# Fitting an antibody to a nucleotidyltransferase family protein

This site posed a problem of mixed chemistry. Acidic side chains, which are costly to take out of water, lay among exposed phenylalanine and proline rings and loops with backbone groups available for hydrogen bonding. An antibody Fv had to cover the greasy parts while supplying partners for the polar ones.

The target was a nucleotidyltransferase family protein from an unclassified Oleiphilus, or possibly one domain of it: MPVRPTFKGQPFGLSPDYVQVIAGIVYAVPSVEKAVIFGSRVKGNFHKGSDVDIALYGDLDYSTVSHIQYQLNEETKIPLFFDVVAYSLLENDALKEHIDRVGQLVPGQNS

The starting Fv was: VH: QVQLKESGPGILQPSQTLSLTCSFSGFSLSEPGVRSSWIRQPSGKGLEWLAHIDWDDDKAYNPSLKSRLKISKDTSNNQVFLKITSVDTADTATYYCVQLQGRYWGQGTSVTVSS VL: DIVLTQSPGSLAVSLGQRATISCRASESLLGLINSRLHWYQQKPGQPPKLLIYRASNLRSGIPDRFSGSGSRTDFTLTINPVEADDVATYYCQQLLKVPYTFGAGTKLEIK

Predicted complex (target, then binder):
């Protein structure tokens, strides 16, 4: 199992404040059961300035996912692009397998 | 509110070094994930990506100009710099400072290399 | 280097009609989730303005008469309906591989 990438002791290459803002937005939506970060930020080949790739689990529709993505991209001071997908709506088996293999939990607000 | 402001010499002669500064407000250059880029555009022509520098000082350069380009930053003053050595008339362009992979652009600074 | 070929080089469209601008990449732009292609609008004397990121995601504040579609190598920017304010040059940019190249541009005019 690959080691979760960090930068200066920060998981995902993100400050704890950014992780907290992300958690606040995604977990404010009741149908989100959990969220994981995946892609280059959790692989050993993290690229600086890379997107934050988030998979949401739960009974979600495209409208809800799009709204969460909009909030993350446009309503925070986080200077990054966010890509948000709903795991249950994915049709790409290779992407699902990747998320299953490397996805790292966004911790809840009471951690 | 994010603001980017480029400054440069305006006019140079061939063989000189072009020095450009980008000053930021609205973001700290030190925030994890911040990437600053330089892109240029000759008058009436297309856009050319030149270089980027990440918040952790990781860098990349356009290979076609790599030996002449040097990107750097001053995190404490929230500034990014680009130097282009040995300029010639082909380096005449508007130079743009760009943040967040195209989300924010400065107004650009015009540079003319005249013989 | 990834070459982006835009077509047409210029386009004249009546007010209220549909404009379609093509960008074709010399190799697939597909990243992990989305194709790494942005669309910009540039008016004379102004910097480029981001319209569409990741092939199909509309930037906040851009009217929804702008849309992007396509994947991998073939991408389309659609403006429907065209308004007078849309007179500009449009560029695609790939952000998959250094150098992050642009298309040569498509100039939109009202006829």
């Amino acid at each position: 199992m690959p080691v979760r990438p960090t930068f200066k002791g920060q998981p995902f290459g993100l400050s704890p404040d950014y992780v907290q803002v992300i958690a606040g937005i995604v977990y404010a939506v009741p149908s989100v059961e959990k969220a994981v970060i995946f892609g280059s930020r959790v692989k050993g080949n993290f690229h600086k300035g890379s997107d934050v790739d988030i998979a949401l689990y739960g009974d979600l529709d495209y409208s809800t996912v799009s709204h969460i993505q909009y909030q993350l991209n446009e309503e925070t001071k986080i200077p990054l692009f966010f890509d948000v997908v709903a795991y249950s709506l994915l049709e790409n088996d290779a992407l699902k397998e990747h998320i299953d293999r490397v996805g790292q939990l966004v911790p809840g607000q009471n951690s | 509110q994010v603001q980017l402001k480029e400054s440069g010499p305006g006019i140079l002669q061939p063989s000189q070094t072009l020095s450009l500064t980008c000053s930021f407000s609205g973001f700290s250059l030190s925030e994890p994930g911040v990437r600053s880029s330089w892109i240029r555009q000759p008058s009436g022509k297309g856009l050319e990506w030149l270089a980027h520098i990440d918040w952790d000082d990781d860098k990349a350069y356009n290979p076609s100009l790599k030996s002449r380009l040097k990107i750097s930053k001053d995190t404490s003053n929230n500034q990014v710099f680009l130097k282009i050595t040995s300029v010639d008339t082909a380096d005449t362009a508007t130079y743009y400072c760009v943040q967040l992979q195209g989300r924010y652009w400065g107004q650009g600074t015009s540079v003319t290399v005249s013989s | 280097d990834i070459v982006l070929t835009q077509s047409p080089g210029s386009l004249a469209v009546s007010l209220g009609q549909r404009a379609t601008i093509s960008c074709r990449a010399s190799e697939s732009l597909l990243g992990l989730i989305n194709s790494r292609l942005h669309w910009y609008q540039q008016k004379p004397g102004q910097p480029p303005k981001l319209l569409i990121y990741r092939a199909s995601n509309l930037r906040s504040g851009i009217p929804d008469r702008f849309s992007g579609s396509g994947s991998r190598t073939d991408f389309t920017l659609t403006i429907n309906p065209v308004e007078a304010d849309d007179v500009a040059t449009y560029y695609c940019q790939q952000l998959l591989k250094v150098p992050y190249t642009f298309g040569a541009g498509t100039k939109l005019e009202i006829k």

Nothing was tested at the bench: all structures and effects on binding were computed predictions. Numbering ran sequentially along each chain. Antibody residues carry VH or VL here, and unmarked residues belong to the target.

At the start, VH surrounded Pro79 and reached the loop around Lys48. VL faced Phe38, the acidic pair Asp51 and Asp83, and the helix bearing Gln69 to Glu74. Both chains met at Phe81.

## 1. VH D54G and VL I33P

Swapping VH D54G and VL I33P into the starting design made a much poorer predicted binder. VH Asp54 in CDR-H2 had rested against Lys48, and VL Ile33 in CDR-L1 against Phe38, Asp53 and Val85. No reliable complex emerged afterward. Glycine loosens a backbone and proline restricts it, so either swap might have disturbed its loop.

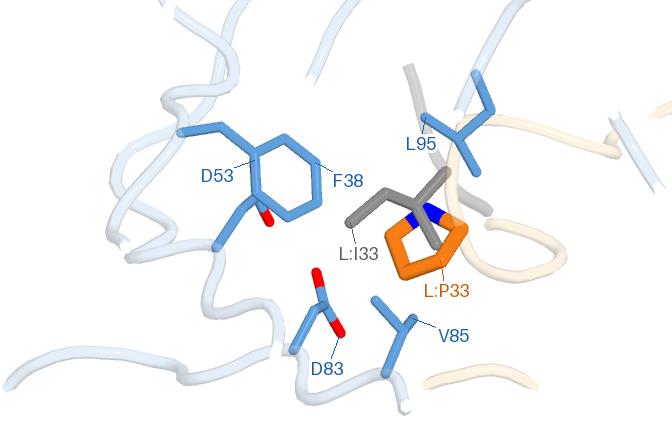
VL I33P, with the old side chain gray, the new one orange, and target residues including Phe38, Asp53 and Val85 blue. Here and below, any dashes link polar atoms that lie close in one sampled model; the text counts only contacts that most of the models share.

## 2. VH P32E and VL Y53I

The design with VH P32E and VL Y53I was a better predicted binder and became the current lead. In CDR-H1, VH Pro32 had only grazed Gln10, Gly13 and Leu80. Glutamate hydrogen-bonded to the backbone of Ser15 and, through its own backbone, to Tyr18. In the framework, VL Ile53 gave up the tyrosine's hydrogen bond to Asn73 but lay against both Asn73 and Phe81. The new polar anchor plausibly contributed, though neither swap was tried alone.

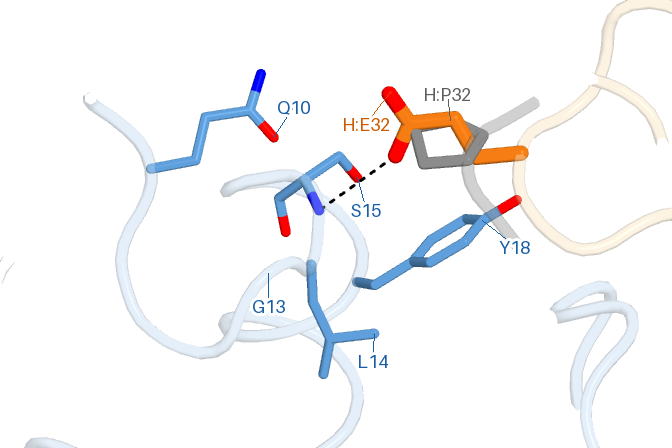
VH P32E beside target Leu14, Ser15 and Tyr18.

## 3. VL R36T

VL R36T was expected to hurt, and the current lead stayed. This CDR-L1 arginine had formed salt bridges with Asp51 and Asp83, whereas threonine made no lasting contact. A short, neutral side chain probably lacked both the reach and the charge for this acidic patch.

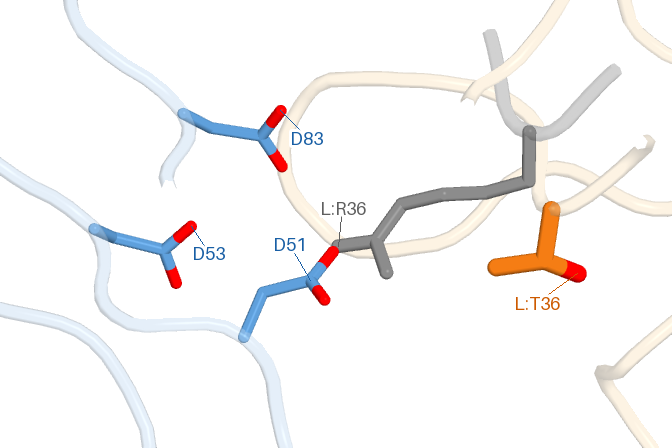
VL R36T with target Asp51, Asp53 and Asp83.

## 4. VH D54T and VL I53V

Pairing VH D54T with VL I53V gave a poorer predicted binder, which was set aside. VH Thr54 settled against Lys48, which the aspartate had only brushed. VL Val53 kept Phe81 but lost Asn73. Being a carbon shorter than isoleucine, valine may have left a gap, although the removal of a negative charge near Lys48 could also have mattered.

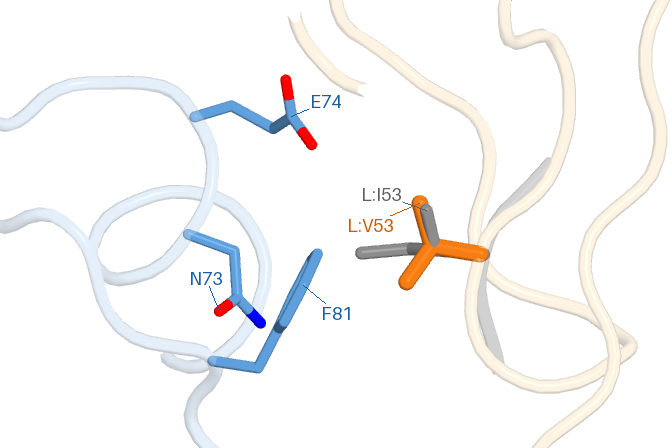
VL I53V near target Asn73, Glu74 and Phe81.

## 5. VL R36K and VL V98I

Together, VL R36K and VL V98I were expected to help, and both entered the current lead. VL Lys36 retained the salt bridge to Asp51 and gave up the one to Asp83. VL position 98, in CDR-L3, had no steady contact with either side chain. Elsewhere, VH Glu32 engaged Ser15 more closely. The contacts did not settle the cause, but bridging to Asp83 from VL position 36 appeared dispensable.

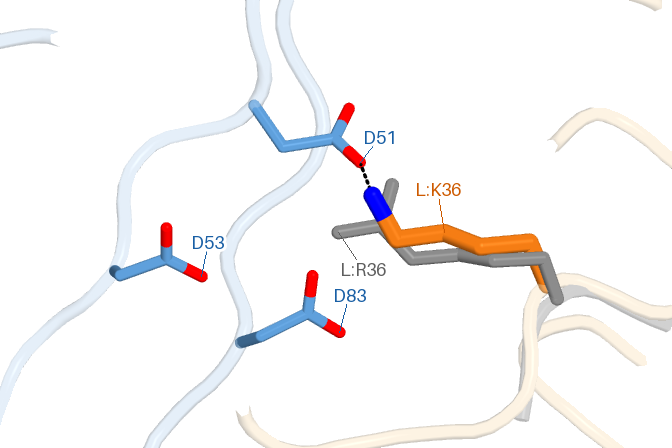
VL R36K with target Asp51, Asp53 and Asp83.

## 6. VL N34F

With VL N34F, the design was a much poorer predicted binder than the current lead. The CDR-L1 asparagine had hydrogen-bonded to Gln69 and Asp83. Phenylalanine still touched Asp83 but could form neither bond, so it probably covered a carboxylate without replacing the water it displaced. Neighboring VL Ile33 also lost Val84.

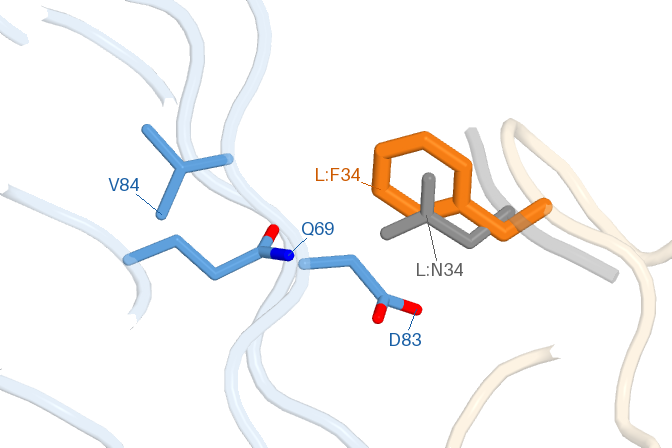
VL N34F beside target Gln69, Asp83 and Val84.

## 7. VH R103T and VL R59F

The swaps VH R103T and VL R59F were expected to hurt badly and were dropped. VH Arg103 in CDR-H3 had hydrogen-bonded to the backbones of Asn73 and Leu80 while lying against Phe81. VL Arg59 in CDR-L2 had formed a salt bridge with Glu74. The altered Fv could not be placed with confidence, perhaps because neither replacement offered arginine's charge and far-reaching hydrogen-bond donors.

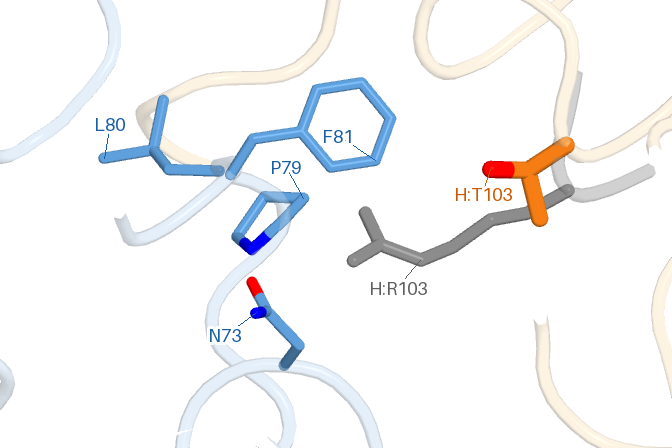
VH R103T with target Asn73, Pro79, Leu80 and Phe81.

## 8. VH G33S and VL I53Y

Combining VH G33S with VL I53Y produced a far poorer predicted binder, leaving the current lead in place. VH Ser33 in CDR-H1 pressed on Pro79 and Leu80, which glycine had scarcely reached, and VL Tyr53 added a hydrogen bond to Glu74. Other VH polar contacts appeared, but VL Ile33 lost Val84, VL Asn34 lost its bond to Gln69, and VL Ser60 lost its bond to Glu74. Added bulk may have shifted VL out of position.

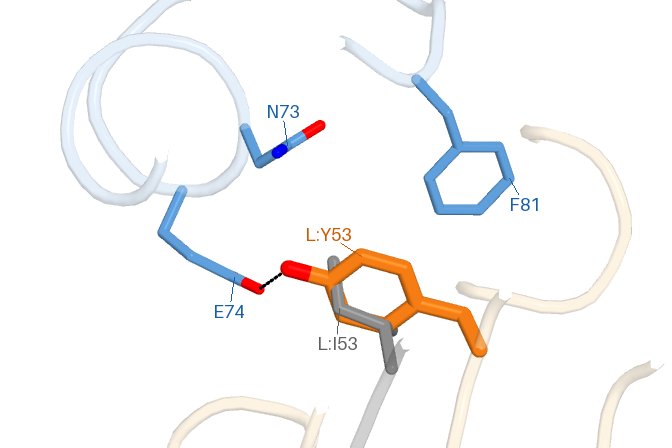
VL I53Y near target Asn73, Glu74 and Phe81.

## 9. VH L100N

VH L100N yielded a better predicted binder and was carried forward. Leucine and asparagine at this CDR-H3 position both lay against Pro79, while VH Asp56 lost its contact with Lys48. The contacts did not explain the gain, though a large greasy side chain was evidently unnecessary here.

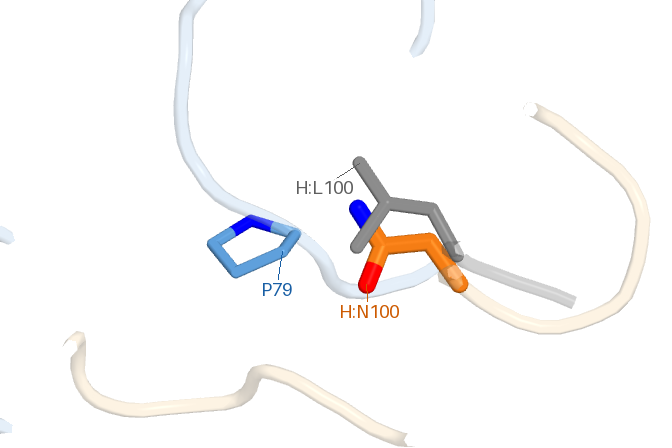
VH L100N beside target Pro79.

## 10. VH D56M

VH D56M left predicted binding about the same and was not kept. Neither aspartate nor methionine at this CDR-H2 position held a steady target contact, which may be why losing the charge mattered little.

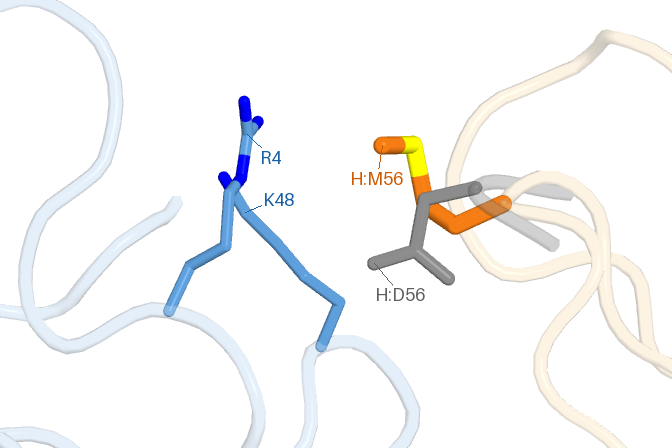
VH D56M with target Arg4 and Lys48.

## 11. VH G33L and VH R103L

VH G33L with VH R103L was expected to hurt severely, and the current lead stood. No trustworthy bound arrangement was found. Leucine could not reproduce the bonds from VH Arg103 to the Asn73 and Leu80 backbones, and in place of VH Gly33 it might have crowded Pro79 and Leu80. Either could have been responsible.

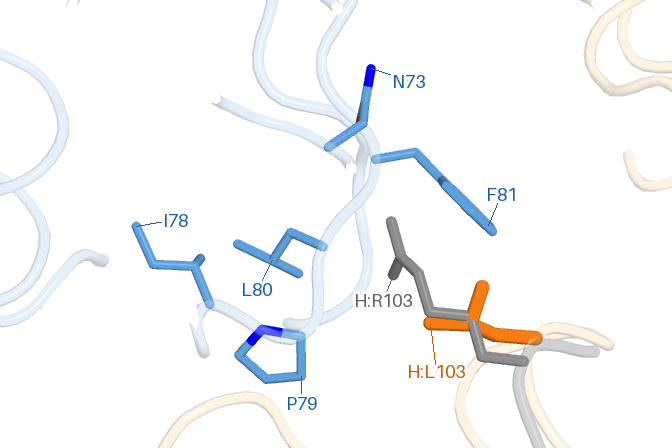
VH R103L with target Asn73, Leu80 and Phe81.

## 12. VL S60R

The swap VL S60R was predicted to be roughly neutral and was not adopted. Arginine in CDR-L2 preserved the packing and backbone hydrogen bond to Glu74, and added a salt bridge with Glu75. The cost of desolvating and ordering a long charged side chain may have cancelled that attraction.

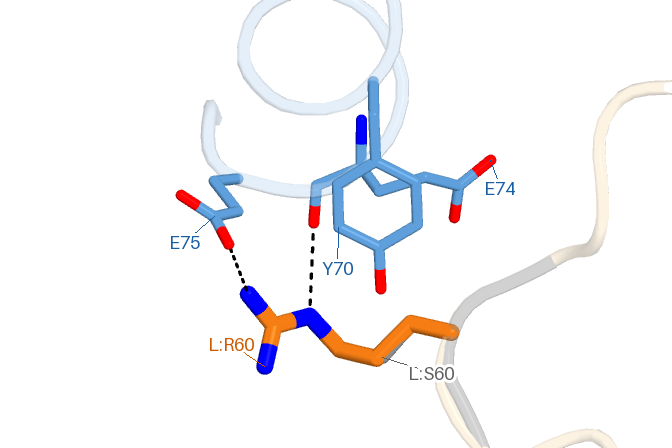
VL S60R beside target Tyr70, Glu74 and Glu75.

## 13. VL I33L

VL I33L made a poorer predicted binder than the current lead. Leucine still met Phe38, Asp53, Asp83 and Val85 but missed Val84. VL Asn34 lost its bond to Gln69, although VL Lys36 gained a salt bridge with Asp83. Since leucine and isoleucine are isomers, the preference probably reflected shape, with branching near the backbone fitting these target strands better.

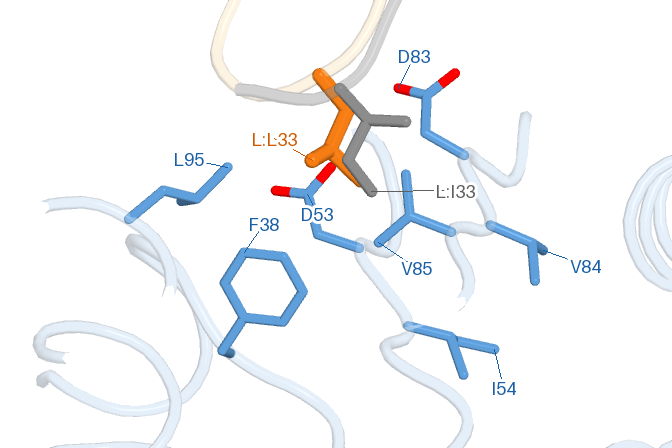
VL I33L among target Phe38, Asp53, Asp83, Val84 and Val85.

## 14. VH V34R and VL L32I

Introducing VH V34R and VL L32I changed predicted binding little, and neither was retained. VH Arg34 in CDR-H1 rested on Pro79 as valine had, and VL Ile32 in CDR-L1 kept leucine's contacts with Phe38 and Asp53. Both positions seemed tolerant, unless opposing effects cancelled.

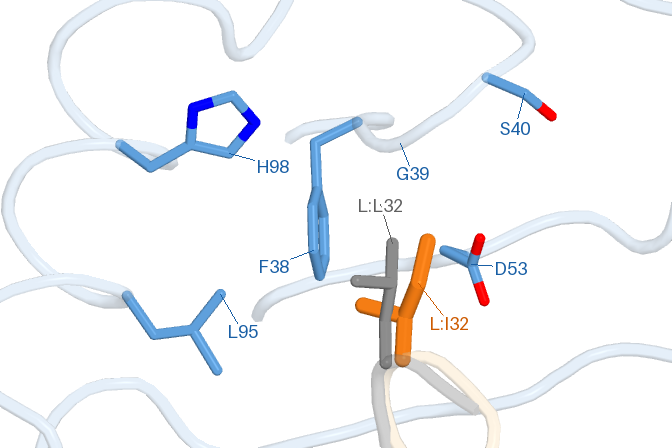
VL L32I near target Phe38, Asp53 and Leu95.

## 15. VH D58G and VL R59G

The design carrying VH D58G and VL R59G was a much poorer predicted binder and was discarded. VH Asp58 in CDR-H2 had only skimmed His47, and glycine lost that touch. VL Gly59 gave up the salt bridge to Glu74. VH Arg103 paired with Glu74 instead and released the Leu80 backbone, while VL Ile53 lost Asn73. These changes pointed toward the missing arginine, although either glycine could have loosened its loop.

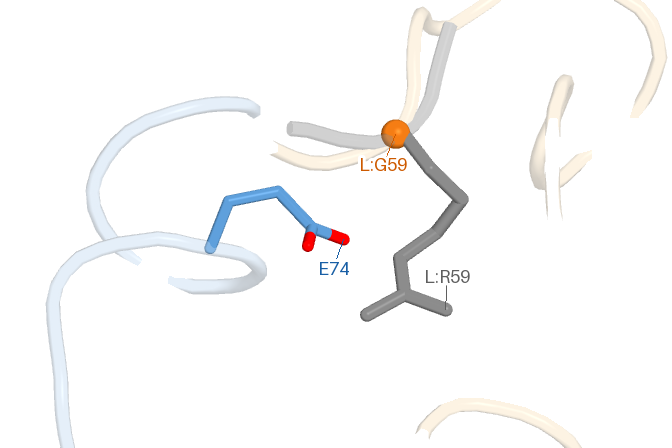
VL R59G beside target Glu74.

## 16. VH W55M and VL S60I

VH W55M plus VL S60I was expected to help, and this design became the current lead. VL Ile60 kept the backbone hydrogen bond to Glu74 and added packing against Tyr70, a suitable surface for a branched hydrocarbon. In CDR-H2, VH Met55 brushed Lys48, where tryptophan had made no lasting contact. VH Glu32 gained a salt bridge with Lys48, VH Arg35 met Gly49, and VH Asp54 bonded to the Gly49 backbone. Removing the bulky indole may have let these loops approach, but the credit could not be divided.

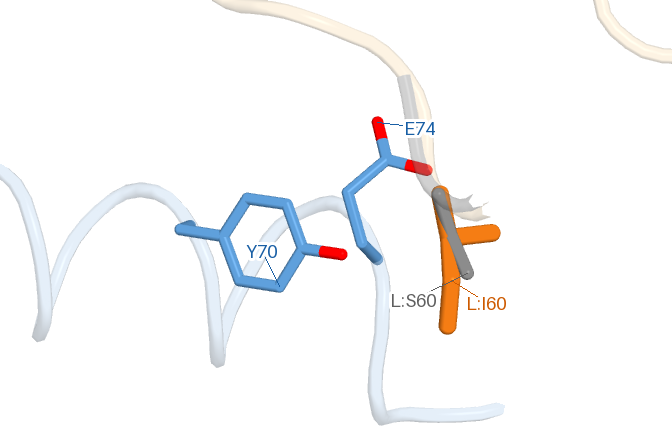
VL S60I with target Tyr70 and Glu74.

## 17. VH V34T and VL K36R

Swapping in VH V34T and VL K36R gave a poorer predicted binder, so neither stayed. The more polar VH Thr34 hardly reached Pro79, which valine had covered, and VH Arg35 lost Gly49. VL Arg36 bridged to Asp83 as well as Asp51. Weaker packing on the proline, a poorer fit for arginine, or both could have outweighed that extra salt bridge.

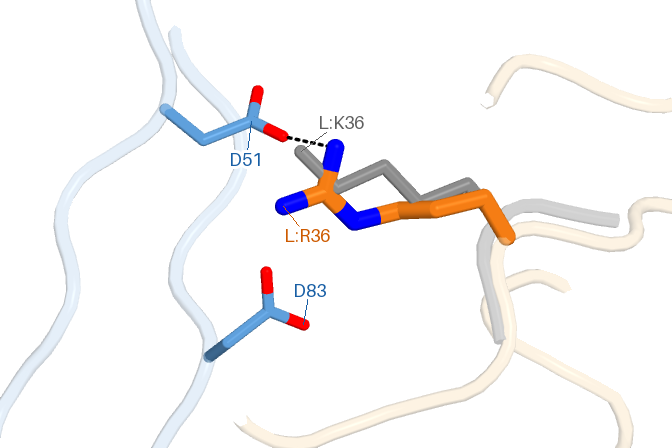
VL K36R with target Asp51 and Asp83.

## 18. VL I53Y and VL I60S

The reversions VL I53Y and VL I60S were expected to hurt greatly and were not kept. VL Tyr53 again hydrogen-bonded to Glu74, while VL Ser60 lost Tyr70. Despite polar gains elsewhere, VH Asp54 and VH Asp58 lost their bonds to Gly49 and His47, respectively, and VL Ile33 lost Val84. As in design 8, the tyrosine may have won a local bond at the expense of the wider fit.

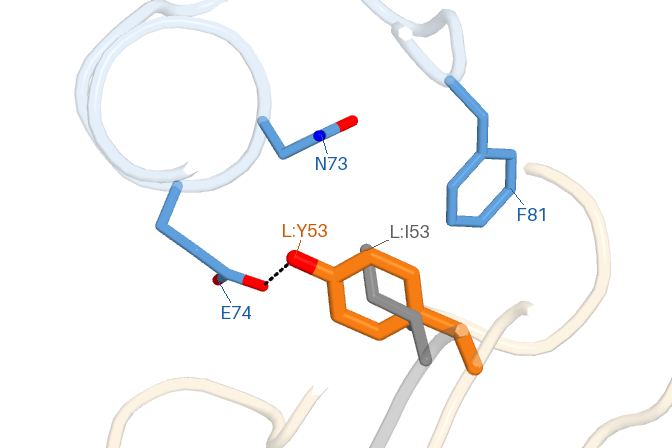
VL I53Y beside target Asn73, Glu74 and Phe81.

## What this target asked of a binder

Design 16 was the best overall and a far better predicted binder than the start, with a confidently modelled interface. It carried VH P32E, W55M and L100N, together with VL R36K, Y53I, S60I and V98I.

Its sequence was: VH: QVQLKESGPGILQPSQTLSLTCSFSGFSLSEEGVRSSWIRQPSGKGLEWLAHIDMDDDKAYNPSLKSRLKISKDTSNNQVFLKITSVDTADTATYYCVQNQGRYWGQGTSVTVSS VL: DIVLTQSPGSLAVSLGQRATISCRASESLLGLINSKLHWYQQKPGQPPKLLIIRASNLRIGIPDRFSGSGSRTDFTLTINPVEADDVATYYCQQLLKIPYTFGAGTKLEIK

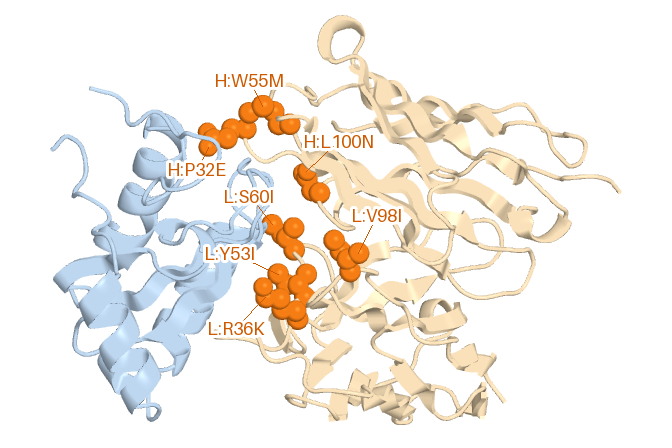
The whole final complex, with the target pale blue, the binder pale orange, and side chains that differ from the start as orange spheres.

The clearest preferences came from single swaps. Along the acidic patch and adjoining strands, the predictions favored the branched shape of VL Ile33, the hydrogen-bonding amide of VL Asn34, and a positive charge at VL position 36, where the best design used lysine. Beside Pro79, they favored VH Asn100 over leucine.

With less certainty, paired swaps favored VH Glu32 near Ser15 and Tyr18, VL Ile53 against Asn73 and Phe81, and VL Ile60 against Tyr70. They also supported keeping VH Arg103 for backbone hydrogen bonds and VL Arg59 for Glu74. VL Arg54 bridged Asp51 and Asp83 in both the starting and final designs but was never varied.

The predictions argued against covering Asp83 with an aromatic ring in place of a hydrogen-bond partner. More tentatively, they discouraged tyrosine at VL position 53, enlarging VH Gly33, and putting glycine or proline into the contacting loops. An extra salt bridge did not ensure better predicted binding, and the favored designs combined close packing around Pro79, Phe81 and Tyr70 with polar partners for Asp51, Asp83 and Glu74.